# Reshaping an antibody interface on the ribonuclease P protein

The starting design was an antibody Fv directed at the protein component of ribonuclease P from Eubacteriales.

Target: MKKIYRLRKRRDFNYTYKKGKSVANQYLVLVYRRSGLPVTRAGFSVSKKFGKSVKRNRIRRQLKEIYRKRIPYVKEGFDLIFVVRKNARDVEFSKIEEAVDNLLRRAELFKEMG

Starting design: VH: QVQLQESGPGLVKPSETLSLTCTVSGGSISRGVYSWGWIRQPPGKGLEWIGSIDALGRTDYNPSLKSRVTISVDTSKNQFSLKMNSMTAADTAVYYCARIDSIVLKDDIEEITLYLGYWGQGTLVTVSS VL: QSALTQPPSVSGAPGQRVAISCTGSSADIGAGNGFHWYQQLPRTAPKLLIYGNSERPSGVPDRFSGSQSGTSASLVITGLQPEDEADYFCQSEDYGLDATVFGTGTKVTVL

Here is the predicted structure of the unmutated complex.
Amino acid sequence: MKKIYRLRKRRDFNYTYKKGKSVANQYLVLVYRRSGLPVTRAGFSVSKKFGKSVKRNRIRRQLKEIYRKRIPYVKEGFDLIFVVRKNARDVEFSKIEEAVDNLLRRAELFKEMG
Amino acid sequence: QVQLQESGPGLVKPSETLSLTCTVSGGSISRGVYSWGWIRQPPGKGLEWIGSIDALGRTDYNPSLKSRVTISVDTSKNQFSLKMNSMTAADTAVYYCARIDSIVLKDDIEEITLYLGYWGQGTLVTVSS
Amino acid sequence: QSALTQPPSVSGAPGQRVAISCTGSSADIGAGNGFHWYQQLPRTAPKLLIYGNSERPSGVPDRFSGSQSGTSASLVITGLQPEDEADYFCQSEDYGLDATVFGTGTKVTVL
């Protein structure tokens, strides 16, 4: 995923946690905030309580790939964080994909078709 | 500004069940980025983690207490609760509720850590016959 | 017993500097887990003092500072004031136990 679409700085992550709105399902929390930027940036966070580093890195990679395919369809001007919940441990890719789409839809972050 | 307030009995008989409630005001317990925790402090001693619950009902418990503890959430009342079975004199303590917040420590390392952003005033629970 | 060790007490005169250590007993505690600090004034609830190793919440004076190195953290109070007399607790995550852990606590006495 290109750097312009990544929420990378600790300060930006923590500001979004503090000020953003949130929606959640059994696998993920989405935190989102309108930014002053022309592109939407996304970050992917997981607690060390989720599992060992191999498992944490795997779920992060899955989320980055899922989100990358959705970038053309997501509204611009937002900072997003997908926070991984413990229930996502060892869950198949298709369920994680459905969870991402559920949250983007409920946050009204998909561009309108019209 | 979020405020937390514990409520429940201050006296519990040995072997009985403690039941405490934490009422949250100035913020919504349903906000998915927060978890809600219970901590206790025996008189004159340190702090001991009991456990936590998130807005969707997922719990994490201190392993040493897990067999006796149930934490629950009631989003309609903006409250969460603690039940602890089989109380003994060793369980005499001030019990605190708290909001659990998150922070990311490093750029490009997308891992979060948890801290206790807001605490209730605490309620003393004495276990005595 | 706690997995985070602090000195039982430290003391200093008004205006002096005191430091409180917080040391994890294993690689599962403190190694990149973040350290947080709470001040507990006499007969009151703990209050967040420092989070994320070094961040101060609004209202906490800049004479309080935190740092982390390896599995250890340090809280430093400069310009010690009489109102700083309190118990101070560190907190982190125990990755191996999947649990939040508190330090043993340090009583700061202002002479």

Binder residues carry H: or L: for the heavy or light chain, and target residues have no prefix. Numbering is sequential along each chain. Each effect came from comparing modelled interfaces, so structures and outcomes alike were computed rather than measured.

The Fv sat on a surface rich in lysine and arginine. Its long CDR-H3 laid hydrophobic side chains against Phe13 and Tyr17 and paired acidic ones with Arg8, Lys9, Arg56, Arg60 and Lys64. CDR-H2 met Arg85 and Lys86, while the light chain gathered around Lys48 and Lys49. Each mutant was built on the current lead, the best design up to that point.

## CDR-H2 and the flanks of CDR-H3

H:L56F changed a CDR-H2 leucine that rested against Ala24, Asn25 and Arg85. This mutant was predicted to underperform the starting design. The phenylalanine kept Ala24 and Arg85 but lost Asn25, suggesting that a flat ring fitted less well than a branched chain.

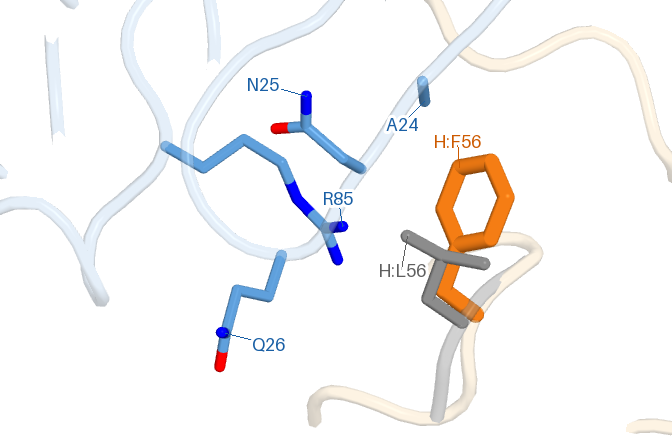
H:L56F near Ala24, Asn25 and Arg85, with the old side chain gray, the new one orange and target residues blue. These views use one predicted model apiece and draw its polar contacts as dashes; some don't hold up in repeat predictions, and the text doesn't count them.

In H:S35Y/S102L/I112Y, H:Ser35 had no lasting contact, H:Ser102 grazed Tyr17, and H:Ile112 lay against Tyr17 and Ser47. The combination appeared favorable to predicted binding and became the current lead. H:Leu102 packed against Tyr17, and H:Tyr112 covered Ser45, Val46, Ser47 and Val83, with a backbone hydrogen bond to Val46. H:Tyr35 made no persistent contact. Fuller packing probably helped, though the gain belonged to the three together.

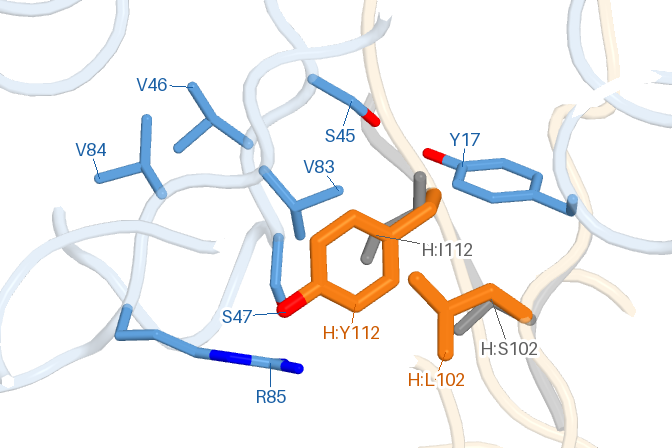
H:I112Y and H:S102L with Tyr17, Ser45, Val46, Ser47 and Val83.

## The acidic stretch of CDR-H3 and its neighbors

H:D107S removed an aspartate that formed a salt bridge with Lys9 and a hydrogen bond to the Arg10 backbone. Modelling placed it far below the current lead. The serine found no stable partner, and neighboring H:Asp108 lost its bonds to Arg8. The carboxylate may have helped position this whole stretch against the basic surface.

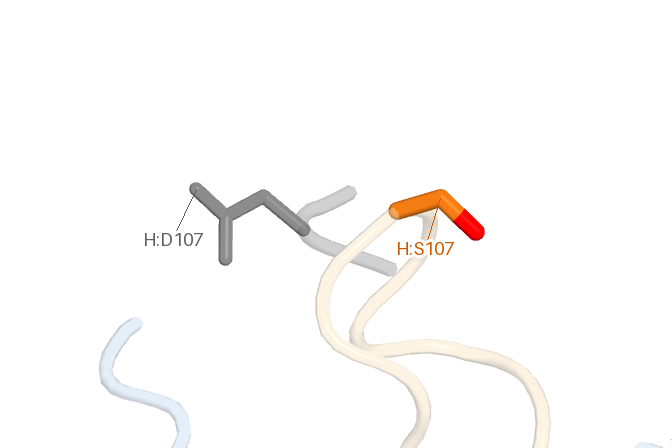
H:D107S, with the old binder laid onto the new pose and no target residue near enough to draw.

H:L56S/E111D/Y112F altered the leucine against Asn25, a glutamate bridging to Arg56, and the tyrosine along Ser45 to Ser47. The mutant was expected to bind less well than the current lead. H:Ser56 hydrogen-bonded to Arg85, the shorter H:Asp111 paired with Lys48 instead of Arg56, and H:Phe112 retained only Val83. H:Asp107 also let go of Lys9. Any of these shifts could have contributed.

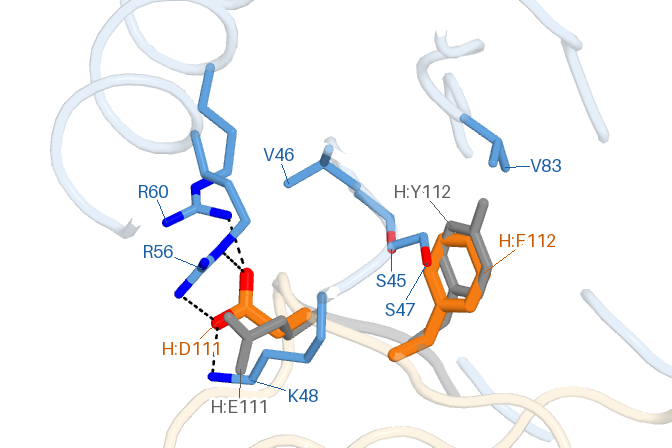
H:Y112F and H:E111D with Ser45 to Lys48, Arg56, Arg60 and Val83.

H:L105D/E110V with L:T100W replaced a glutamate that bridged to Lys64 and lay against Phe44 and Arg60. H:Leu105 and L:Thr100 only brushed Arg10 and Lys49, respectively. The set proved strongly unfavorable to predicted binding. H:Val110 kept the backbone hydrogen bonds and touched Phe13 and Ser45, but could not pair with Lys64. The other two stayed marginal, making the lost charge the likeliest cause, though it was not isolated.

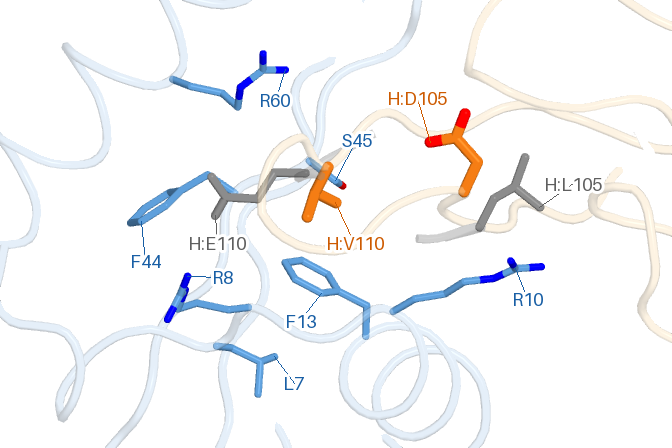
H:E110V and H:L105D with Arg10, Phe13, Phe44, Ser45 and Arg60.

H:R58I/Y112V with L:N33D changed an arginine against Asn87, the tyrosine spanning Ser45 to Ser47 and Val83, and an asparagine skimming Lys48. The prediction put it about level with the current lead, which was retained. H:Ile58 touched Lys86 and Asn87, H:Val112 met Tyr17 and Ser47 while preserving the Val46 backbone bond, and L:Asp33 remained peripheral. Two salt bridges to Lys86 disappeared and one to Lys49 formed, so gains and losses may have cancelled.

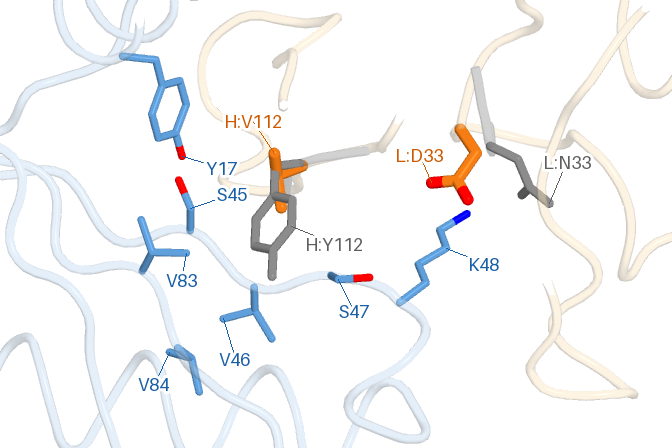
H:Y112V and L:N33D with Tyr17, Ser45 to Lys48 and Val83.

## Around Tyr17 and Lys49

H:L102A trimmed the leucine lying against Tyr17. This mutant fell far short of the current lead in predicted binding. Alanine still touched Tyr17, but H:Val104 lost its packing against both Arg10 and Tyr17. The leucine's bulk probably supported the neighboring hydrophobic contacts as well as its own.

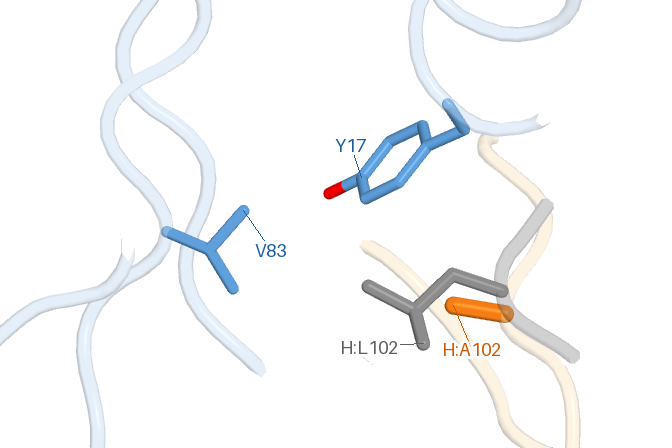
H:L102A with Tyr17 and Val83.

H:L102V/L105I with L:D98Y altered that same leucine, the one brushing Arg10, and an aspartate that touched Lys49 and bridged to Lys86. In the model, these substitutions seemed unfavorable to binding. H:Val102 still met Tyr17, H:Ile105 stayed marginal, and L:Tyr98 kept Lys49 but gave up the salt bridge. The smaller side chain at H:102 or the missing charge could have been responsible.

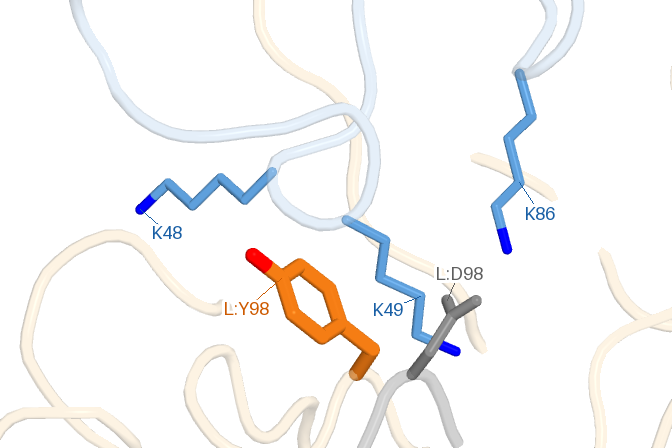
L:D98Y with Lys48, Lys49 and Lys86.

H:Y34R replaced a CDR-H1 tyrosine that had only slight contact with Tyr17. The computed comparison put it well below the current lead. The arginine merely grazed Lys18, so contacts did little to explain the drop. Added positive charge near a basic target, or lost support for the binder's loops, might have mattered.

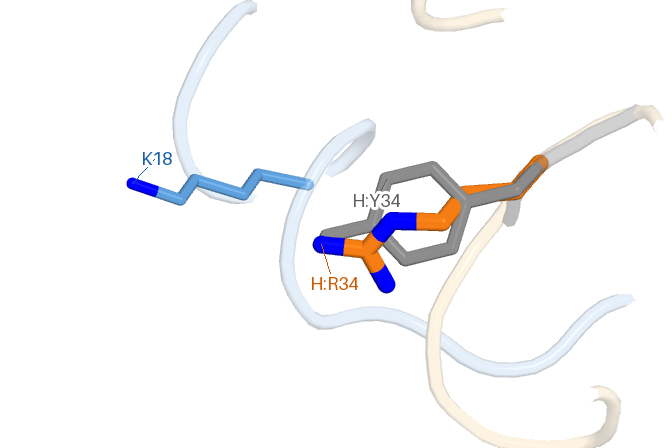
H:Y34R near Lys18, with the old binder laid onto the new pose.

## From Arg8 and Arg10 across to Lys48

H:L105R/L114I with L:G32D changed three residues that lightly touched Arg10, Lys49 and Lys48, respectively. The mutant was predicted to underperform the current lead by a wide margin. H:Arg105 pressed against the like-charged Lys48, the other two had no lasting contact, and H:Asp107 lost Lys9 and Arg10. Repulsion was plausible, but could not be separated from the other substitutions' effects.

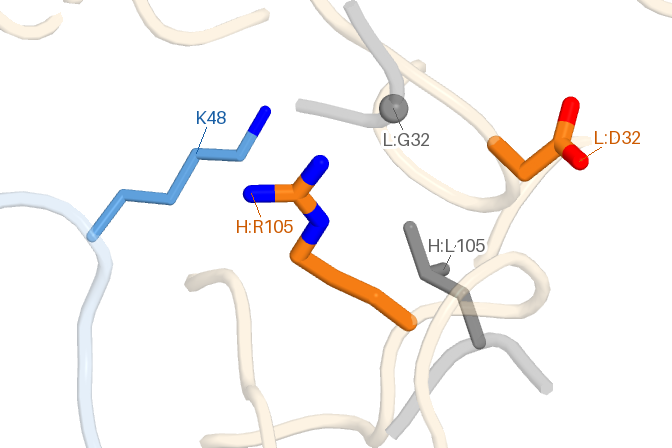
H:L105R and L:G32D with Lys48.

H:D107G removed the side chain that engaged Lys9 and the Arg10 backbone. It appeared highly unfavorable to modelled binding. Glycine held no contact, H:Asp108 again lost Arg8, and H:Tyr112 lost its backbone bond to Val46. As with serine, the effect spread along the loop, consistent with an organizing role for the aspartate.

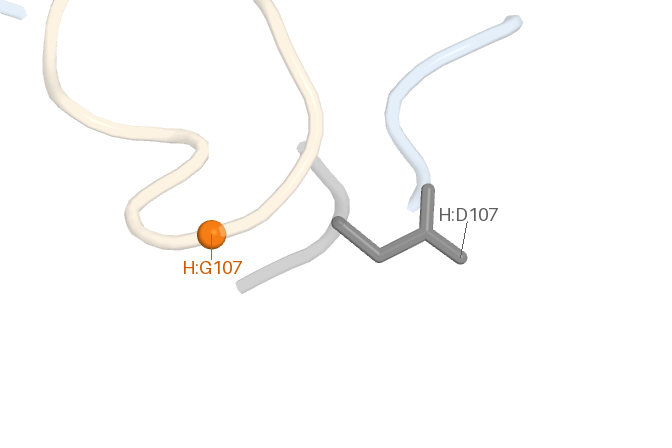
H:D107G, with the old binder overlaid on the new pose and no target residue within drawing range.

H:V104F enlarged a CDR-H3 valine that lay against Arg10, Phe13 and Tyr17, with a backbone hydrogen bond to Asn14. Modelling ranked it above the current lead, which it replaced. The ring kept Phe13 and Tyr17 and reached Ser45 and Ile81, while the backbone bond moved to Arg10. Better filling of this largely hydrophobic patch apparently outweighed the loss of the salt bridge between H:Asp107 and Lys9.

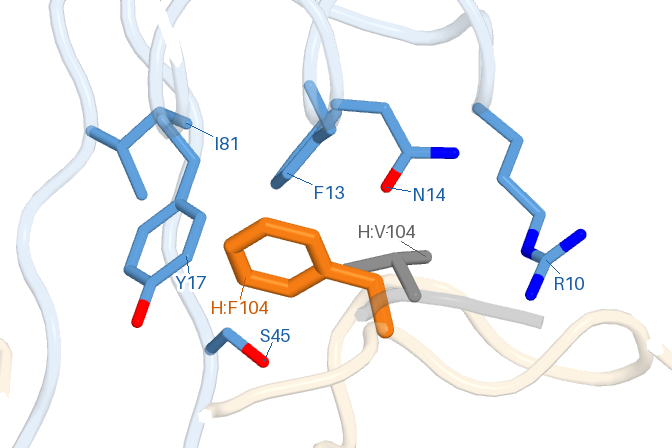
H:V104F with Arg10, Phe13, Asn14, Tyr17, Ser45 and Ile81.

L:G32D, this time alone, changed the CDR-L1 glycine at the edge of Lys48. The mutant was expected to bind far less well than the current lead. The aspartate did form a salt bridge with Lys48, but H:Phe104 and H:Ile109 lost contacts with Arg10, and the latter also left Arg8. A side chain here may have strained the loop or shifted the Fv, costing more than the ion pair returned.

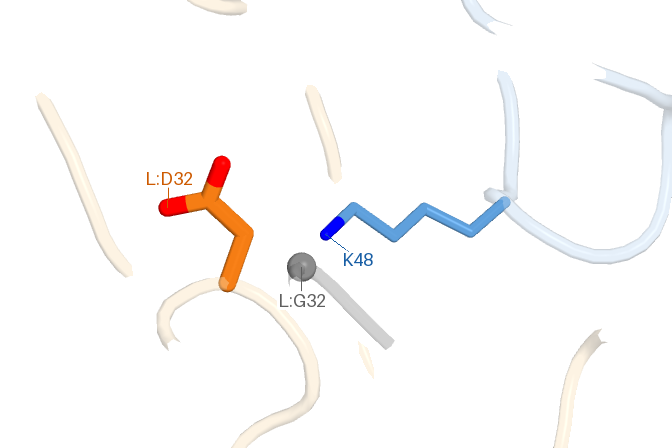
L:G32D with Lys48.

## CDR-H1 and the surrounding loops

H:V33I/I109P with L:E93D altered a valine on Tyr17, an isoleucine against Arg8, Arg10 and Phe13, and a glutamate bridging to Lys49. The set seemed favorable to predicted binding and was carried forward. H:Ile33 stayed on Tyr17, which gained a hydrogen bond from H:Asp101. H:Pro109 kept Arg10, Phe13 and a backbone bond to Ser45. L:Asp93 still touched Lys49, but the salt bridge passed to H:Asp60. Proline may have stiffened the loop helpfully, though no substitution was tested alone.

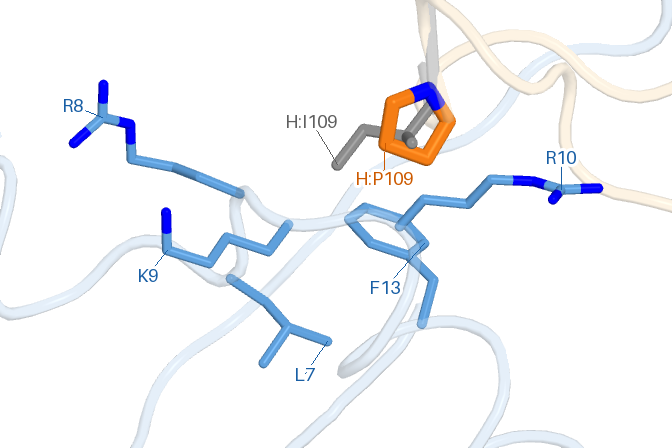
H:I109P with Arg8, Lys9, Arg10 and Phe13.

H:I33V/D60E/L102Y changed two residues resting on Tyr17 and the aspartate bridging to Lys49 and Lys86. The prediction placed it far below the current lead. H:Val33 and H:Tyr102 both touched Tyr17, but H:Asp101 lost its hydrogen bond there, and H:Glu60 had no steady partner. Crowding around Tyr17 and a misplaced carboxylate were both possible causes.

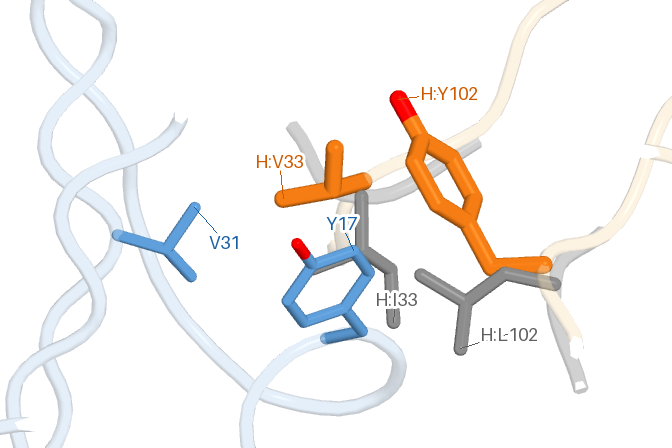
H:I33V and H:L102Y with Tyr17 and Val31, the old binder laid onto the new pose.

## What this target wants from a binder

The best design combined H:V33I/S35Y/S102L/V104F/I109P/I112Y with L:E93D. Its predicted binding was far better than that of the start, and its interface was modelled with confidence.

Final design: VH: QVQLQESGPGLVKPSETLSLTCTVSGGSISRGIYYWGWIRQPPGKGLEWIGSIDALGRTDYNPSLKSRVTISVDTSKNQFSLKMNSMTAADTAVYYCARIDLIFLKDDPEEYTLYLGYWGQGTLVTVSS VL: QSALTQPPSVSGAPGQRVAISCTGSSADIGAGNGFHWYQQLPRTAPKLLIYGNSERPSGVPDRFSGSQSGTSASLVITGLQPEDEADYFCQSDDYGLDATVFGTGTKVTVL

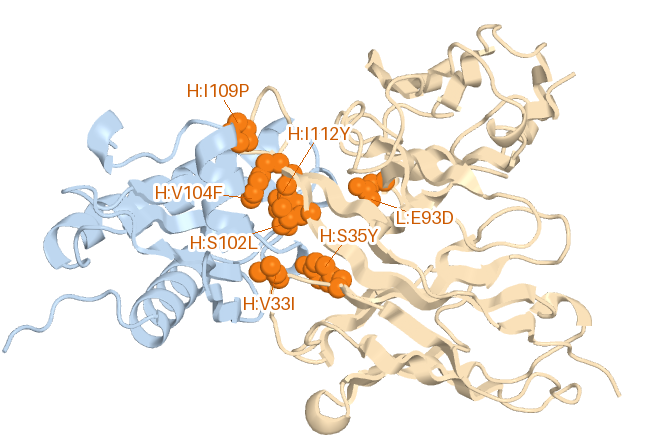
The final complex, with the target pale blue, the binder pale orange and side chains that differ from the start as orange spheres.

The predictions favored a hydrophobic center on Phe13, Tyr17 and Ile81. The clearest evidence was for an aromatic ring at H:104 and for leucine at H:102, where alanine failed alone and valine and tyrosine fared poorly in combinations. H:Ile33 and H:Pro109 bordered this patch. H:Tyr112 followed the Ser45 to Ser47 strand, although valine was tolerated in one combination that kept the Val46 backbone bond.

Around that center, they favored well-placed acids: H:Glu110 toward Lys64, H:Glu111 toward Lys48 and Arg56, H:Asp54 toward Arg85, H:Asp60 toward Lys49 and Lys86, and L:Asp98 toward Lys86. These preferences rested on contacts and combined substitutions. H:Asp107 resisted replacement by serine or glycine, even though its Lys9 bridge was absent from the final model.

The predictions argued against introducing arginine near this basic surface, as at H:34 and possibly H:105, and against swapping H:Leu56 for phenylalanine. They also favored keeping L:Gly32, where even a new salt bridge came with much weaker predicted binding.